Target, a bacterial phosphohydrolase: MTLFLTALKFAAVKHCNQRRKDRKATPYINHPIEVADILWQIGGVRDMVTIVGALLHDTLEDTDTTPAEIHNRFGAEVLALVQEVTDDKSLPKRERKRLQIEHAPHNSARAKQVKLGDKISNVHDLIHSPPHDWSWKRRQEYLDWAEQVVAGLRGANPALEAHYDALSAETKEALAAKSE

Starting binder, a 66-residue minibinder: SIEELQEIIDVFDQMAPFIDKDNFDKAVRLVQEIYEESGGSSEETLDGQARFLASILYDRYNRRRQ

The site is mostly helical. It includes the target's nonpolar Met1, Phe4, Leu5, Leu8, Ala12, Ile33 and Trp40, along with polar Asn30, Asp37, Gln41 and Arg46. The binder meets it with two helices and the loop between them, and all changes are to the binder. Every structure and binding outcome here comes from computation, not measurement.

## Design 1

Q: Tell me whether phenylalanine 18 to asparagine and isoleucine 19 to asparagine affect binding. Phe18 rests on target Cys16, and Ile19 on target Ile29 and Ile33.

A: They seem to: predicted binding weakens greatly. No reliable pose emerges, probably because small polar amides cover this greasy patch poorly.

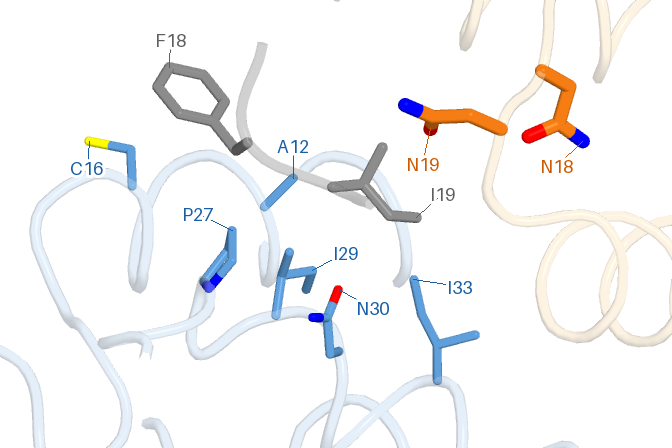
Asparagines 18 and 19 on the earlier pose near target Cys16, Ile29 and Ile33, with old side chains gray, new ones orange and target residues blue. The close-ups each come from a single predicted structure, whose polar contacts are dashed; the text follows the consensus of the predictions, so the two can differ.

## Design 2

Q: Do phenylalanine 12 to glutamine and glutamate 37 to aspartate hurt binding? Phe12 touches target Leu8, while Glu37 lies against target Trp40 and forms a salt bridge with Arg46.

A: Yes, they hurt predicted binding. The pose becomes uncertain. Glutamine gives up nonpolar bulk and aspartate shortens the acid's reach, so either could be responsible.

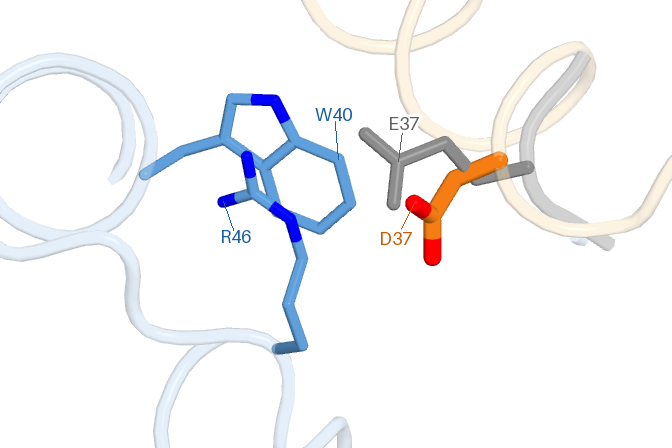
Glutamate 37 to aspartate, with target Trp40 and Arg46.

## Design 3

Q: Tighter or looser binding after tyrosine 35 to leucine? Tyr35 sits against target Met1.

A: Tighter, by prediction, and this becomes the running best. Leu35 still meets Met1, and binder Glu4 joins it, though Ile19 leaves target Ile29. Leucine may fit the flexible methionine better in this setting.

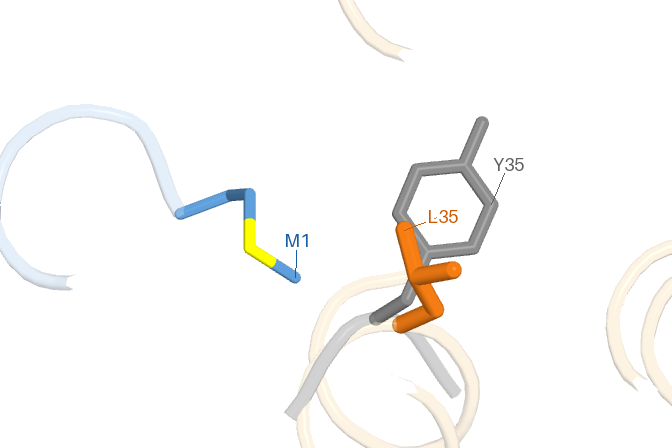
Tyrosine 35 to leucine, with target Met1.

## Design 4

Q: Do phenylalanine 12 to histidine and glutamate 37 to aspartate make a better or a worse binder? The old residues contact target Leu8, and Trp40 and Arg46, respectively.

A: A much worse one, as modelled. Again no pose is dependable. Histidine keeps a ring but is more polar, and its effect cannot be separated from the shortened acid's.

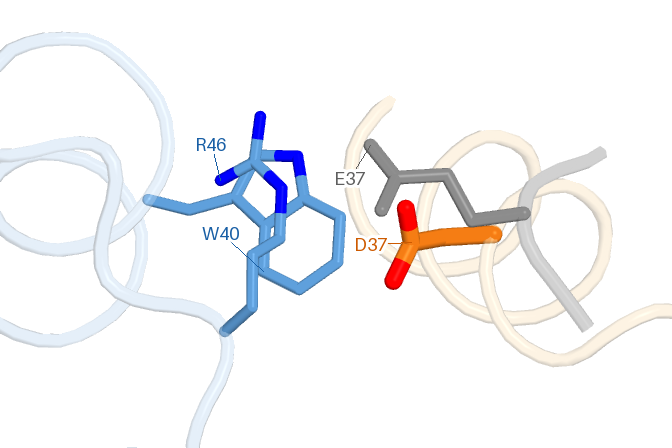
Glutamate 37 to aspartate, beside target Trp40 and Arg46.

## Design 5

Q: Do valine 11 to methionine and phenylalanine 18 to histidine impair binding? Val11 touches target Leu8 and Lys9, and Phe18 touches Cys16.

A: Yes, predicted binding is impaired. Met11 contacts target Leu5 instead, His18 meets Ala12 and Cys16, and binder Glu4 and Glu7 lose their contacts. The longer methionine may shift the helix, or histidine may be too polar here.

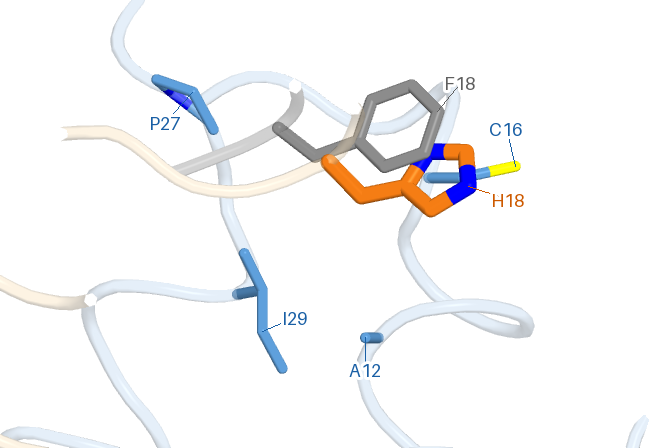
Phenylalanine 18 to histidine, with target Ala12 and Cys16.

## Design 6

Q: Tell me whether valine 11 to threonine and methionine 15 to isoleucine affect binding. Both old residues touch target Leu8, and Val11 also touches Lys9.

A: They seem to: predicted binding improves, and both carry forward. Thr11 meets target Leu5 and Lys9, while Ile15 spans Leu8, Lys9 and Ala12. Binder Glu7 gains a hydrogen bond to target Thr2, and Phe18 reaches Ala12. Together, these compact branched side chains may seat the helix more snugly.

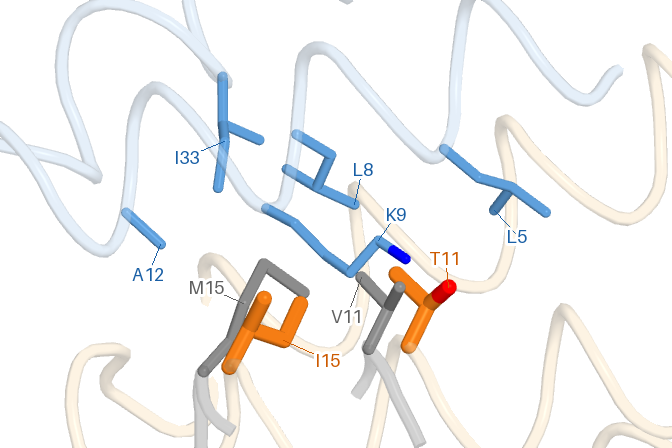
Valine 11 to threonine and methionine 15 to isoleucine, with target Leu5, Leu8, Lys9 and Ala12.

## Design 7

Q: Do glutamate 7 to valine, isoleucine 19 to histidine and glutamate 37 to tyrosine hurt binding? On the target, Glu7 bonds to Thr2 and touches Leu5, Ile19 touches Ile33, and Glu37 engages Trp40 and Arg46.

A: Yes, predicted binding suffers badly. Val7 only grazes Leu5, and Tyr37 keeps both neighbors without the salt bridge. His19 puts a polar ring against target Ile29 and Ile33. All three could contribute.

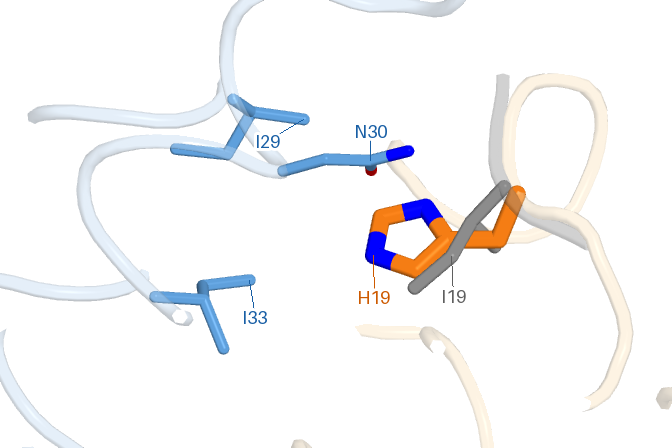
Isoleucine 19 to histidine on the new pose, with target Ile29 and Ile33.

## Design 8

Q: Tighter or looser after isoleucine 8 to leucine, lysine 26 to phenylalanine and glutamate 37 to lysine? The old residues contact target Leu5, Asp37, and Trp40 and Arg46, respectively.

A: Looser, by prediction. Leu8 of the binder moves to target Met1, and Phe26 spreads over target Ile33, Ala36, Asp37 and Trp40. However, Lys37 brings positive charge near Arg46, and binder Glu7 loses target Thr2, which may outweigh the added packing.

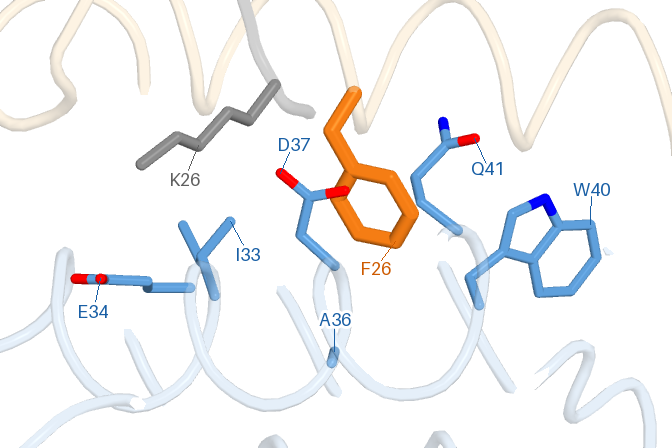
Lysine 26 to phenylalanine, with target Ile33, Ala36, Asp37 and Trp40.

## Design 9

Q: Do phenylalanine 12 to leucine, alanine 27 to arginine and leucine 30 to tyrosine make a better or a worse binder? Phe12 and Ala27 brush target Leu8, and Ala27 also Ile33. Leu30 nestles among target Phe4, Ala36, Asp37 and Trp40.

A: A far worse one, as computed. No convincing pose remains. Arginine and tyrosine plausibly crowd the middle of the interface, though neither is tested alone.

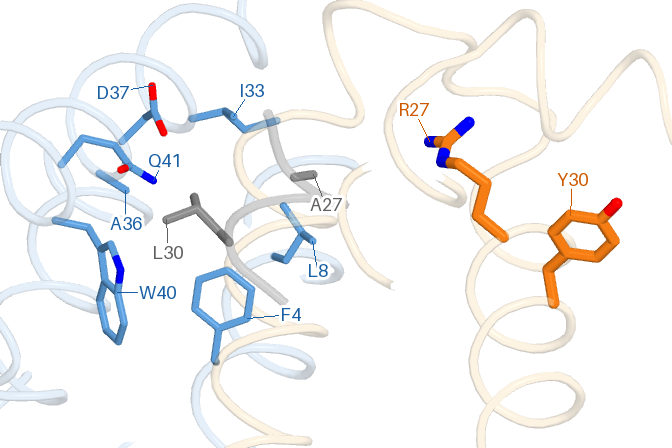
Leucine 30 to tyrosine and alanine 27 to arginine on the earlier pose, with target Phe4, Leu8, Ile33 and Trp40.

## Design 10

Q: Do aspartate 20 to proline, leucine 35 to phenylalanine and glutamate 37 to isoleucine impair binding? Asp20 hydrogen-bonds to target Asn30, Leu35 touches Met1, and Glu37 engages Trp40 and Arg46.

A: Yes, predicted binding is impaired. Pro20 rests on target Pro27 and Asn30 without the hydrogen bond, Phe35 hardly reaches Met1, and Ile37 keeps only Trp40. The lost polar links may contribute.

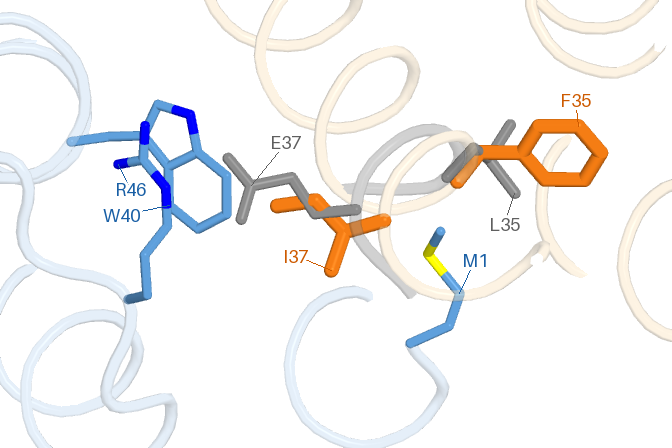
Glutamate 37 to isoleucine and leucine 35 to phenylalanine, with target Met1, Trp40 and Arg46.

## Design 11

Q: Tell me whether aspartate 20 to serine, glutamate 43 to arginine and isoleucine 56 to arginine affect binding. Asp20 bonds to target Asn30, while the other two, in the third helix, make no lasting target contact.

A: They seem to: predicted binding weakens. Ser20 keeps the bond and neither arginine engages the target, so contacts don't explain the drop.

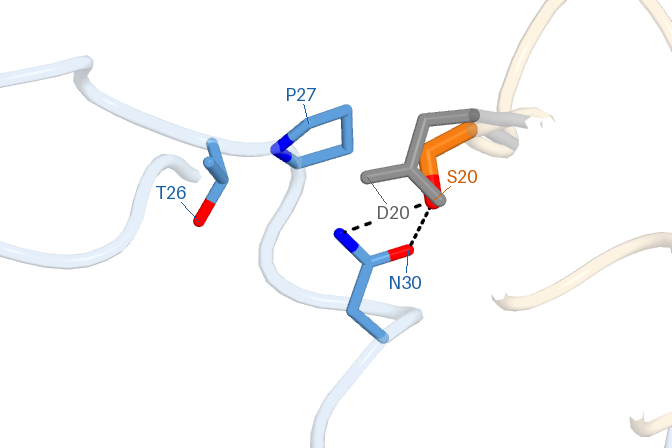
Aspartate 20 to serine, with target Pro27 and Asn30.

## Design 12

Q: Does aspartate 20 to serine, on its own, hurt binding? Asp20 is the loop residue bonded to target Asn30.

A: Yes, it hurts predicted binding, so it could account for the previous result. Ser20 bonds to Asn30 through both side chain and backbone. Aspartate's charged group may make the stronger bond or shape the loop better.

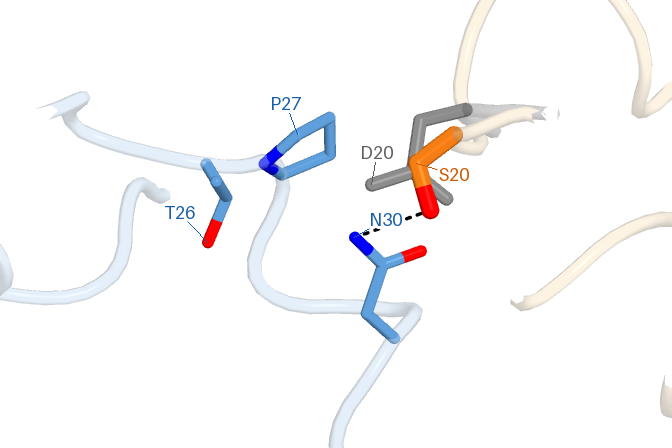
Aspartate 20 to serine, near target Thr26, Pro27 and Asn30.

## Design 13

Q: Tighter or looser after glutamine 6 to lysine, glutamate 37 to leucine and serine 38 to glutamate? Only Glu37 has steady target contacts, with Trp40 and Arg46.

A: Neither, really, by prediction, and the running best stands. Lys6 stays clear of the target, Leu37 keeps Trp40 but loses Arg46, and Glu38 bonds to the backbone of target Met1. Either the new bond compensates or the salt bridge matters little.

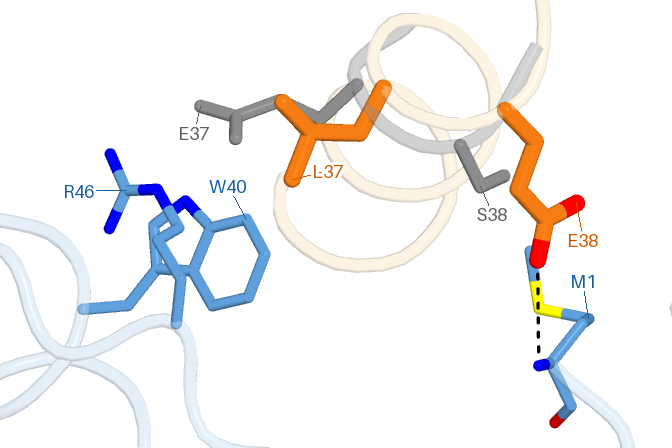
Glutamate 37 to leucine and serine 38 to glutamate, with target Met1, Trp40 and Arg46.

## Design 14

Q: Do phenylalanine 12 to methionine and glutamate 33 to lysine make a better or a worse binder? Phe12 skims target Leu8, and Glu33 hydrogen-bonds to target Trp40 and Gln41.

A: A worse one, as modelled. Met12 also skims Leu8. Lys33 touches both partners but cannot accept hydrogen bonds, and binder Arg29 loses its salt bridge to target Asp37. Disruption of this polar network is a plausible cause.

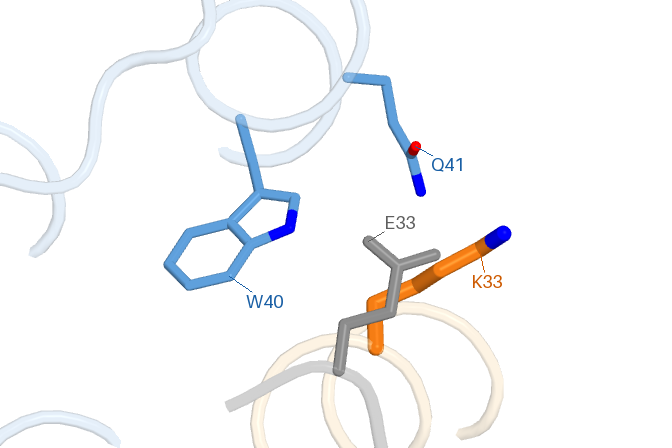
Glutamate 33 to lysine, with target Trp40 and Gln41.

## Design 15

Q: Do glutamate 4 to leucine, asparagine 23 to glycine and leucine 35 to tyrosine impair binding? Glu4 and Leu35 touch target Met1, while Asn23 bonds to target Asn30 and touches Ile33.

A: No, predicted binding improves greatly, giving a new running best. Leu4 lies against Met1, while Gly23 and the restored Tyr35 make only faint contact. Binder Ile19, Asp20 and Lys26 gain target Ile29, Pro27 and Glu34, respectively. Leucine may suit methionine better than glutamate does, and glycine may let the loop settle closer, but neither is isolated.

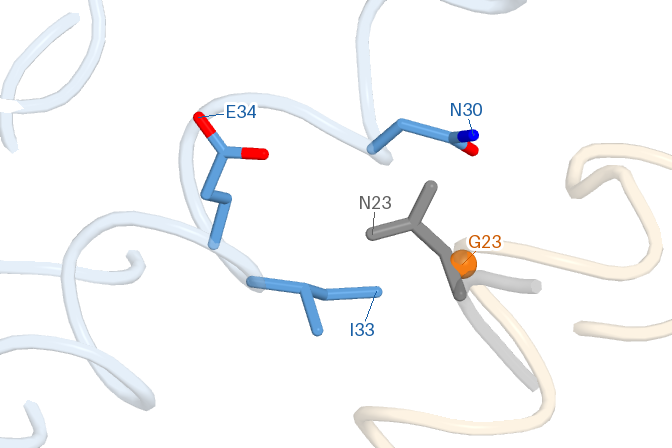
Asparagine 23 to glycine, with target Asn30, Ile33 and Glu34.

## What the predictions favor

Design 15 is the best overall, with predicted binding far above the start. It carries Leu4, Thr11, Ile15 and Gly23.

Final sequence: SIELLQEIIDTFDQIAPFIDKDGFDKAVRLVQEIYEESGGSSEETLDGQARFLASILYDRYNRRRQ

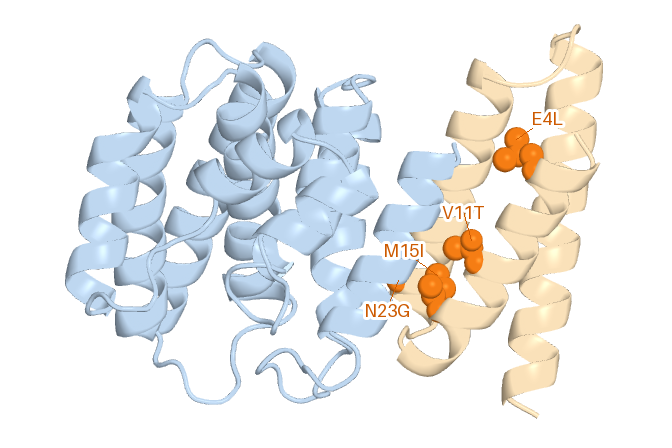
The final complex, target pale blue and binder pale orange, with side chains that differ from the start as orange spheres.

The predictions favor nonpolar cover: binder Leu4 on target Met1, compact Thr11 and Ile15 along the Leu5 to Ala12 stretch, Phe18 on Cys16, and Ile19 on Ile29 and Ile33. Binder Leu30, Val31 and Ile34 supply aliphatic packing around target Phe4, and positions 23 and 27 are small.

Polar partners complete the interface. Binder Glu7 pairs with target Thr2, Asp20 with Asn30, Lys26 with Glu34, Arg29 with Asp37, Glu33 with Trp40 and Gln41, and Glu37 with Arg46, although leucine at 37 is tolerated in one combination.

The predictions argue against serine at binder position 20. Less certainly, because these changes come in groups, they disfavor replacing Phe12, polar residues at 18 and 19, bulk at 27 and 30, lysine at 33 or 37, and aspartate at 37.